# Shaping an antibody Fv against SinR

The target is the HTH-type transcriptional regulator SinR from Bacteroidota.

Target sequence: MLNFAFMDIKIKFGQKVKELRLEKGLSQEAFAHLAELDRTYISSIEKGDRNVSITVIEKIATALDIEITKLFEWKKE

Starting heavy (HC) and light (LC) chains, each numbered sequentially: VH: QVQLVQSGAEVKKPGASVKVSCKAFGYTFTKYSIHWVRQAPGQGLEWVGWILIRRGKTNYAQKFQGRVTMTRDTSISTAYMELSRLRSDDTAVYYCARDTSTFGAWDIWGQGTMVTVSS VL: DIQMTQSPSSVSASVGDRVTIACRASESIEDFFNWYQQRPGKAPQLLIYAASTLQSGVPSRFSGSGSGTDFTLTINSLQPEDFATYYCQQRYKYPLTFGGGTKLEIK

Predicted starting complex, target first:
């Protein structure tokens, strides 16, 4: 059983970004281009290695064409 | 029924601009993005660019950068592609296509708009 | 830009035949890869997305395989409606690019 409730907030956010990116059929390369961010930075975000700024969160939401709040709709266990 | 309906054929002179429309029916227009693709007579498919309908962000192929503008009007569920400074090698059928949120499948295409550029 | 090389450029085949069409990407595109069918005078239609997943309503005689750089579309037991042009497409990196097409004709 995945114990999501105890995971680092950066890991929860990164997993949601990856989930939404793949749902949209975007490679990390394409997504980074749309977000105007570096591809390795996207990879680090998805791994949960980055504490992203509000400005970066807005770029991510724009590239995914979603409301910002969708990035924080995480599973609860 | 889900469909994309494009504006009619256009004949233009070199140096002019053309604006092609693509009206969506039967689905929530802002939920999906629209790609534009062209096909010269007897040739293959060439991606022009796309627009993310909810936020209006665009991404164009480099060869069209500076000559193409993609927009949308969500109040009438319509996407537009405008191509300026037309030349004879812009003669093609221009298609709009919906990019579904399921792994980037382009499941619905417009019928195409023939744009002819001749002096 | 990622170049998509389709082969063959045309195929003559009979109803009931098995046909295989190949597409090669100039660099790895993972499985960010689609197949489209275009009948004469019509817009393209999606057949396969994510390299191997059939679009809803596409007959099971169509199948796709491959990942990375080498991709294949196979049509088992050709039907009259399958005579069309087939295009591969990568969506890994901008600009999105298509193969040159494979025209499938009645023998």
């Amino acid at each position: 059983m995945l114990n999501f409730a105890f995971m680092d907030i950066k890991i929860k956010f990164g997993q949601k970004v990856k989930e939404l990116r793949l749902e949209k059929g975007l490679s990390q390369e394409a997504f980074a281009h749309l977000a105007e961010l570096d591809r390795t930075y996207i990879s680090s975000i998805e791994k949960g290695d980055r504490n992203v700024s509000i400005t970066v969160i807005e770029k991510i939401a724009t590239a995914l064409d979603i409301e910002i709040t969708k990035l924080f709709e995480w599973k609860k266990e | 029924q889900v469909q994309l309906v494009q504006s009619g054929a256009e004949v233009k002179k070199p140096g002019a601009s053309v604006k092609v429309s693509c009206k969506a029916f039967g689905y929530t227009f802002t939920k999906y993005s629209i790609h534009w693709v062209r096909q010269a007579p007897g040739q293959g498919l060439e991606w022009v660019g796309w627009i993310l309908i909810r936020r209006g962000k665009t991404n164009y192929a480099q060869k069209f950068q500076g000559r193409v503008t993609m927009t949308r009007d969500t109040s009438i569920s319509t996407a537009y592609m405008e191509l300026s400074r037309l030349r004879s090698d812009d003669t093609a059928v221009y298609y709009c296509a919906r990019d579904t949120s399921t792994f980037g499948a382009w499941d619905i295409w417009g019928q195409g708009t023939m744009v002819t550029v001749s002096s | 830009d990622i170049q998509m090389t389709q082969s063959p450029s045309s195929v003559s085949a009979s109803v009931g035949d098995r046909v295989t069409i190949a597409c090669r990407a100039s660099e790895s595109i993972e499985d960010f890869f689609n197949w489209y069918q275009q009948r004469p005078g019509k817009a393209p239609q999606l057949l396969i997305y994510a390299a191997s997943t059939l679009q809803s309503g596409v007959p099971s005689r169509f199948s796709g395989s491959g990942s990375g750089t080498d991709f294949t579309l196979t049509i088992n037991s050709l039907q009259p409606e399958d005579f069309a042009t087939y295009y591969c497409q990568q969506r890994y990196k901008y600009p999105l690019t298509f193969g040159g097409g494979t025209k499938l004709e009645i023998k």

All structures and outcomes here are computed predictions, and none has been checked by experiment.

## The contacts around target G25 and D65

Step 1 is HC W50→T + LC R91→Q. The tryptophan rests on target L34, and the arginine hydrogen-bonds to the backbone of target G25. The pair is predicted to be severely damaging, and no reliable pose emerges. Shortening both side chains may cost a hydrophobic contact and a polar one together.

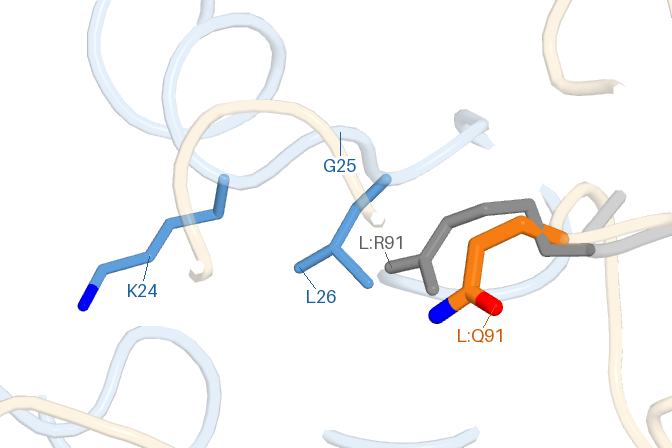
LC R91→Q overlaid on the earlier pose near target K24, G25 and L26, with the old side chain gray, the new one orange and the target blue. Here and below, any dashes link polar atoms that lie close in one sampled model; the text follows the consensus of the predictions, so the two can differ.

Step 2 makes HC R54→N + HC F103→Y + LC E30→D + LC F32→Y. HC R54 salt-bridges target E67, HC F103 leans on target L22, and LC F32 covers target G25 to S27; LC E30 has no lasting contact. By the model, this variant is far less likely to bind. It has no settled placement, perhaps because the salt bridge is removed and two hydroxyls enter snug sites.

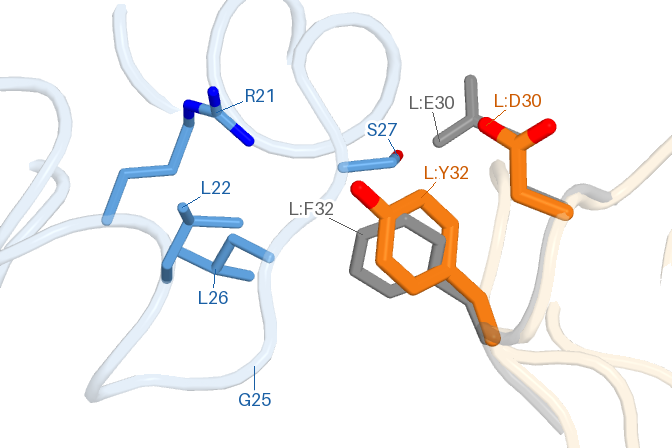
LC F32→Y + LC E30→D overlaid on the earlier pose near target G25, L26 and S27.

Step 3 tries HC R55→M + HC S101→G + HC G104→P + LC Y92→F. HC R55 pairs with target E58, lies over A61 and T62, and hydrogen-bonds to the I66 backbone. HC S101 and G104 graze target K24, while LC Y92 meets target S27 and E29. The set is computed to be highly unfavorable. The phenylalanine preserves the tyrosine's contacts and the proline reaches target G25, but methionine loses the bonds to target E58 and I66, a plausible part of the cost.

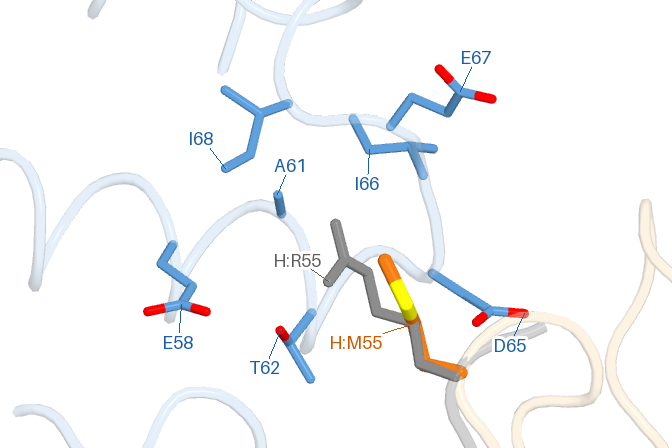
HC R55→M beside target E58, T62, D65 and I66.

Step 4 combines HC R55→S + HC S101→L + LC F32→R + LC Y94→R. Besides the arginine at target E58 and the lightly engaged serine, this replaces the rings covering target G25 to S27 and target A30, H33 and L34. It is predicted to weaken binding drastically. No dependable complex forms, possibly because flexible, charged arginines substitute poorly for flat aromatic surfaces.

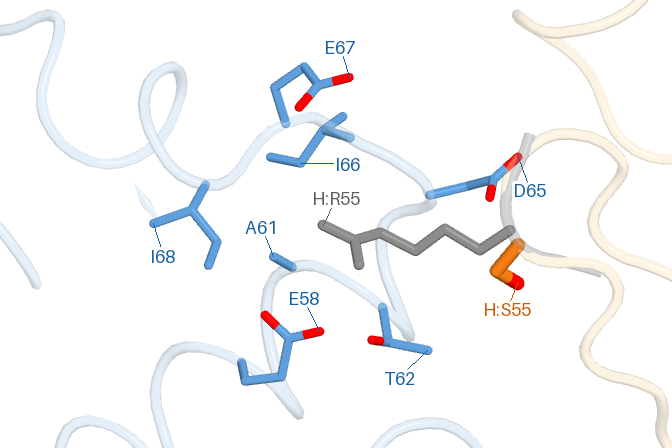
HC R55→S overlaid on the earlier pose near target E58, T62 and D65.

Step 5 is HC R54→Y + LC R91→K. HC R54 lies against target D65 and I66 and pairs with E67; LC R91 bonds to the target G25 backbone. The pair is predicted to improve binding and becomes the working design. Tyrosine keeps the main-chain bond to target D65 and both lies against and hydrogen-bonds to E67. Lysine gives up the bond to target G25 and only brushes S27 and A30. The ring's added packing seems the likelier benefit, though neither change is tested alone.

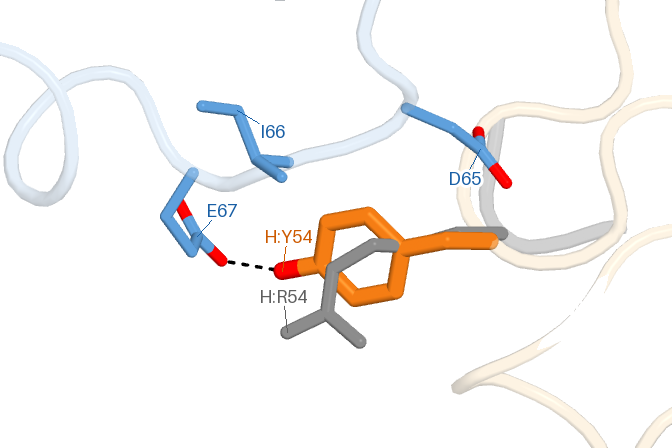
HC R54→Y beside target D65, I66 and E67.

## CDR-H2 and the neighboring loops

Step 6 makes HC L52→I + HC Y54→S + HC S101→G + LC K93→R. The leucine touches target D65, the tyrosine spans D65 to E67, the serine skims E23 and K24, and the lysine rests on E29. The combination is predicted to impair binding. HC S54 hydrogen-bonds to target D65 but loses the ring's packing, and LC R93 scarcely reaches target E29. HC I53 and R55 also lose their main-chain bonds to target D65, which new polar contacts apparently fail to repay.

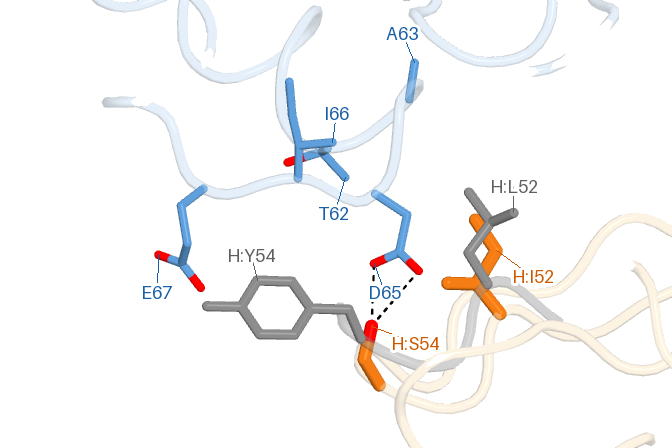
HC Y54→S + HC L52→I beside target D65, I66 and E67.

Step 7 brings HC Y54→S + HC K57→F + HC S101→G + LC Y92→F. HC Y54 and S101 sit as before; HC K57 contacts target L34 and T62 and salt-bridges E36, and LC Y92 now hydrogen-bonds to target R39. The result is computed to be strongly unfavorable, with no credible pose. Removing the groups that bond to target E67, E36 and R39 may be too much at once.

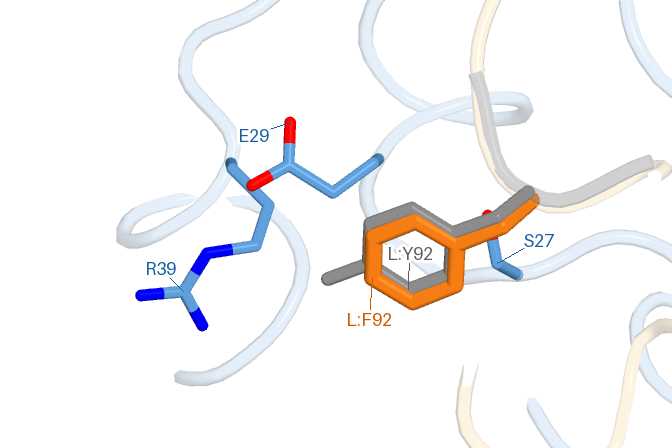
LC Y92→F beside target S27, E29 and R39.

Step 8 pairs HC S101→D + LC F32→H. The serine just reaches target E23 and K24, and the phenylalanine lies across target G25 to S27. Predicted binding weakens sharply, and the placement becomes uncertain. Aspartate could be repelled by target E23, and the smaller, more polar histidine may cover the loop less well.

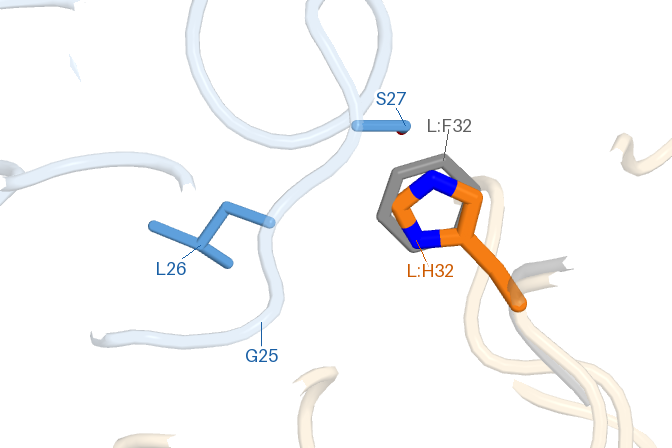
LC F32→H overlaid on the earlier pose near target G25, L26 and S27.

Step 9 is HC I53→Y + HC R55→E + HC G104→Q + LC Y92→Q. In that order, the old residues bond through the main chain to target D65, pair with E58, graze E23 to G25, and engage S27, E29 and R39. The model finds this variant much less likely to bind and cannot place it reliably. A glutamate amid target E58, D65 and E67 suggests charge repulsion, though the other changes may contribute.

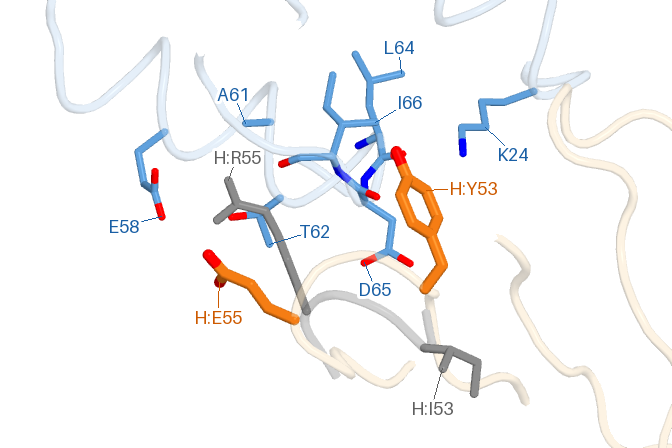
HC R55→E + HC I53→Y overlaid on the earlier pose near target E58, T62 and D65.

Step 10 tries HC L52→I + HC S101→G, altering the contact with target D65 and the light touch on target E23 and K24. This is predicted to be very damaging and yields no trustworthy pose. Both changes were in step 6, which suffered less, and the contacts do not explain the difference.

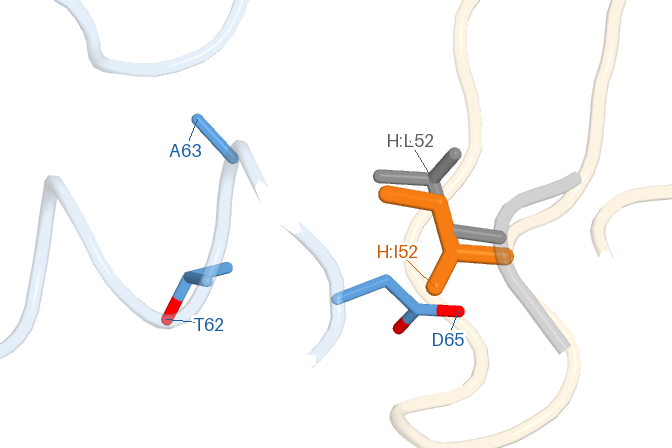
HC L52→I overlaid on the earlier pose near target T62, A63 and D65.

## CDR-L3 and CDR-H2

Step 11 makes LC K91→S + LC Y92→H. The lysine only skims target S27 and A30, whereas the tyrosine lies on S27 and E29 and bonds to R39. Binding is predicted to be greatly impaired, with no well-defined complex. Losing the tyrosine's reach is one plausible cause, but the lysine could also be supporting the loop.

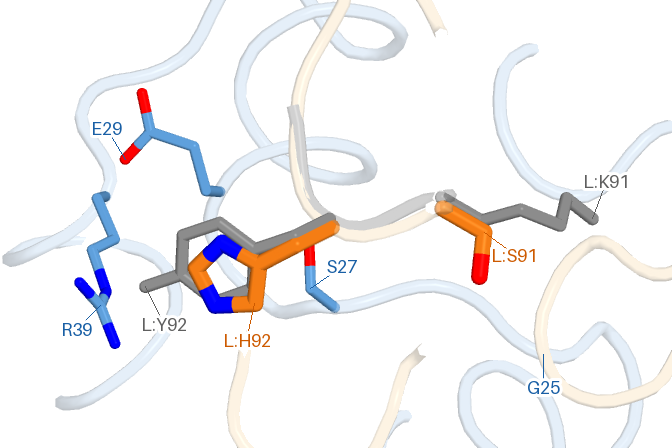
LC Y92→H + LC K91→S overlaid on the earlier pose near target S27, E29 and R39.

Step 12 is HC Y54→S + LC K93→R, replacing the ring over target D65 to E67 and the lysine against target E29. The pair is computed to be unfavorable. As in step 6, serine holds only target D65, arginine hardly meets E29, and HC I53 loses its main-chain bond. New backbone bonds to target K24 and A30 seem not to offset the lost packing.

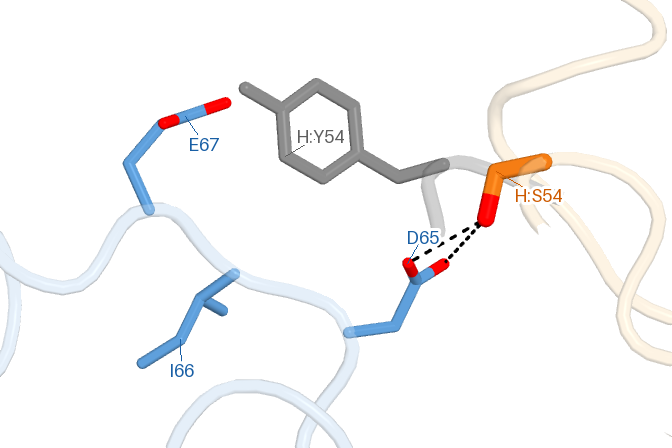
HC Y54→S beside target D65, I66 and E67.

Step 13 combines HC L52→I + HC Y54→S + LC F33→L + LC Y92→F. Both HC residues touch target D65, LC Y92 engages target S27, E29 and R39, and LC F33 makes no consistent contact. The variant is far less likely to bind, by the model. LC F92 keeps its packing but loses target R39, and HC I53 and R55 again lose their main-chain bonds to target D65. Both ends of the interface probably suffer, despite some new polar contacts.

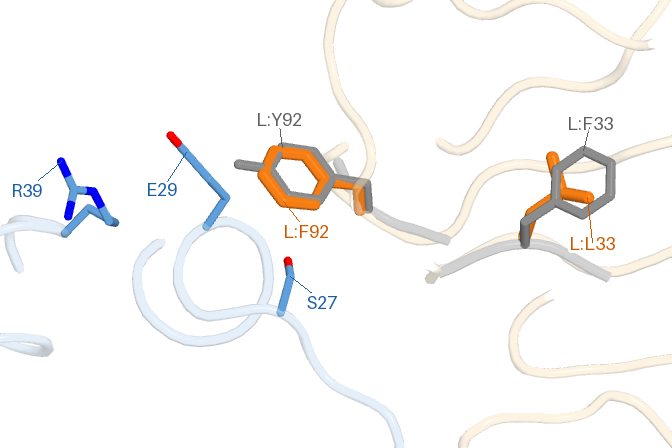
LC Y92→F + LC F33→L with target S27, E29 and R39.

## Along target T62 to E67

Step 14 pairs HC R55→Y + HC G104→E. The arginine salt-bridges target E58 and hydrogen-bonds to A61, T62, D65 and I66; the glycine lies lightly against target E23 to G25. The prediction is severely weakened binding, without a reliable pose. Either the arginine's network is missed, or glutamate fits badly where there was no side chain, close to acidic target E23.

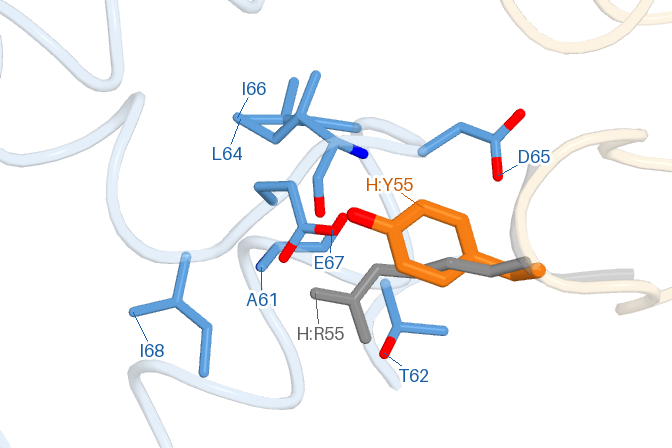
HC R55→Y overlaid on the earlier pose near target T62, D65 and I66.

Step 15 makes HC L52→R + HC R55→Y + HC K57→Y + HC N59→T. The leucine touches target D65, the arginine and lysine salt-bridge target E58 and E36, and the asparagine rests on target L34. The set is predicted to be advantageous, and all four changes enter the working design. HC Y55 lies along target T62, D65 and I66, keeping the bonds to D65 and I66. HC Y57 meets target T62, HC R52 sits against target D65, and HC T59 makes only glancing contact.

Both salt bridges are gone, so ring packing and a positive charge near target D65 may compensate, though no change is isolated. This also shifts suspicion in step 14 toward HC G104→E.

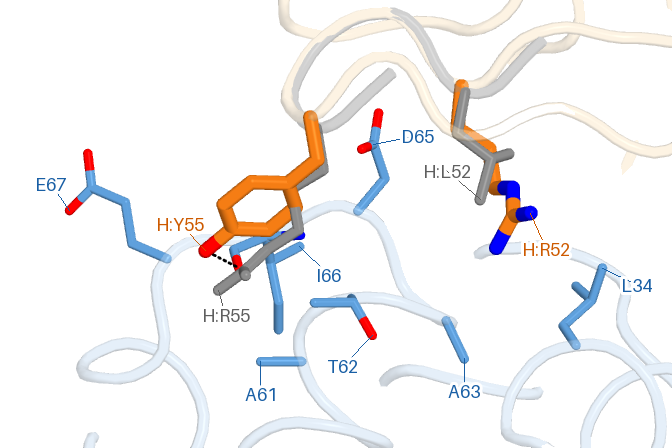
HC R55→Y + HC L52→R beside target T62, D65 and I66.

Step 16 tries HC R52→P + HC Y54→S + HC F103→Y + LC Y92→F. The old residues contact, respectively, target D65, D65 and E67, L22 and E23, and S27 and E29. The outcome is computed to be very unfavorable, and no convincing pose remains. Proline might strain CDR-H2 just as serine strips away a ring, but the other changes cannot be cleared.

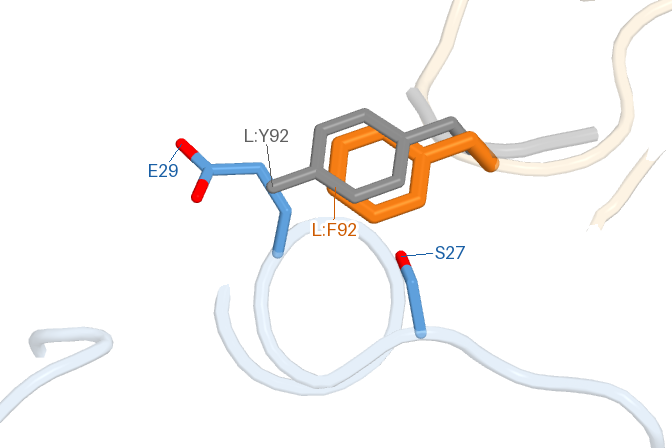
LC Y92→F overlaid on the earlier pose near target S27 and E29.

Step 17 is HC R52→P + HC I53→L + HC Y54→S + HC Y55→R, four consecutive residues that all engage target D65. It is predicted to impair binding heavily. HC P52 still touches target D65 and HC R55 gains a salt bridge to target E67, but HC L53 and S54 lose their hydrogen bonds and merely brush D65. The loop's fit around that aspartate appears to matter more than an added charge pair.

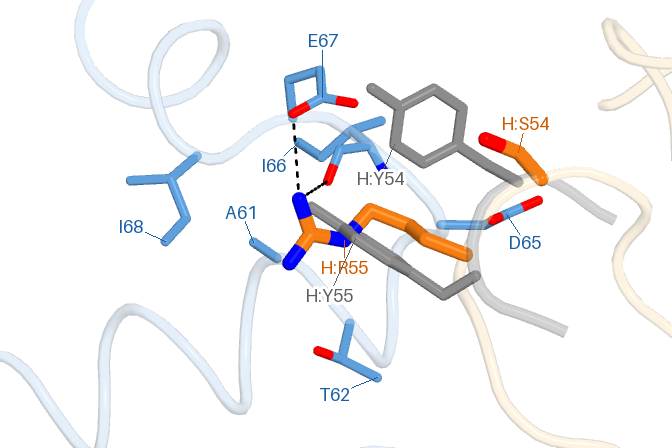
HC Y55→R + HC Y54→S beside target D65, I66 and E67.

## The whole interface

The best design, predicted to bind better than the start, carries steps 5 and 15: HC L52→R + HC R54→Y + HC R55→Y + HC K57→Y + HC N59→T + LC R91→K.

Its sequence: VH: QVQLVQSGAEVKKPGASVKVSCKAFGYTFTKYSIHWVRQAPGQGLEWVGWIRIYYGYTTYAQKFQGRVTMTRDTSISTAYMELSRLRSDDTAVYYCARDTSTFGAWDIWGQGTMVTVSS VL: DIQMTQSPSSVSASVGDRVTIACRASESIEDFFNWYQQRPGKAPQLLIYAASTLQSGVPSRFSGSGSGTDFTLTINSLQPEDFATYYCQQKYKYPLTFGGGTKLEIK

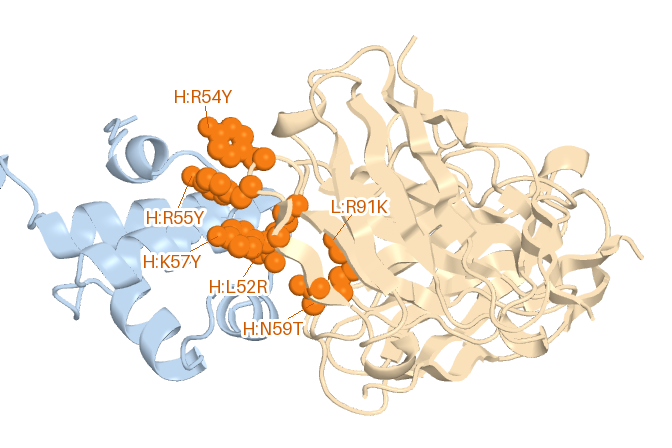
The final complex, with the target pale blue, the binder pale orange and side chains that differ from the start as orange spheres.

The predictions favor a CDR-H2 that holds target D65 through the main chain of HC 53 to 55. They prefer tyrosines at HC 54, 55 and 57, covering target T62 and D65 to E67, together with arginine at HC 52. Although this surface is acidic, rings that pack and hydrogen-bond can stand in for salt bridges.

On the other patch, the favored design keeps its aromatics: HC W50 on target L34, HC F103 on target L22, LC F32 over target G25 to S27, LC Y92 on target S27 and E29, and LC Y94 against target A30, H33 and L34. LC K93 adds packing on target E29.

The predictions disfavor variants with serine at HC 54, proline or isoleucine at HC 52, anything larger than the glycine at HC 104, acidic side chains near the target's carboxylates, or replacements for those aromatics. Each of these was tried only alongside other changes, so the individual cautions remain inferences.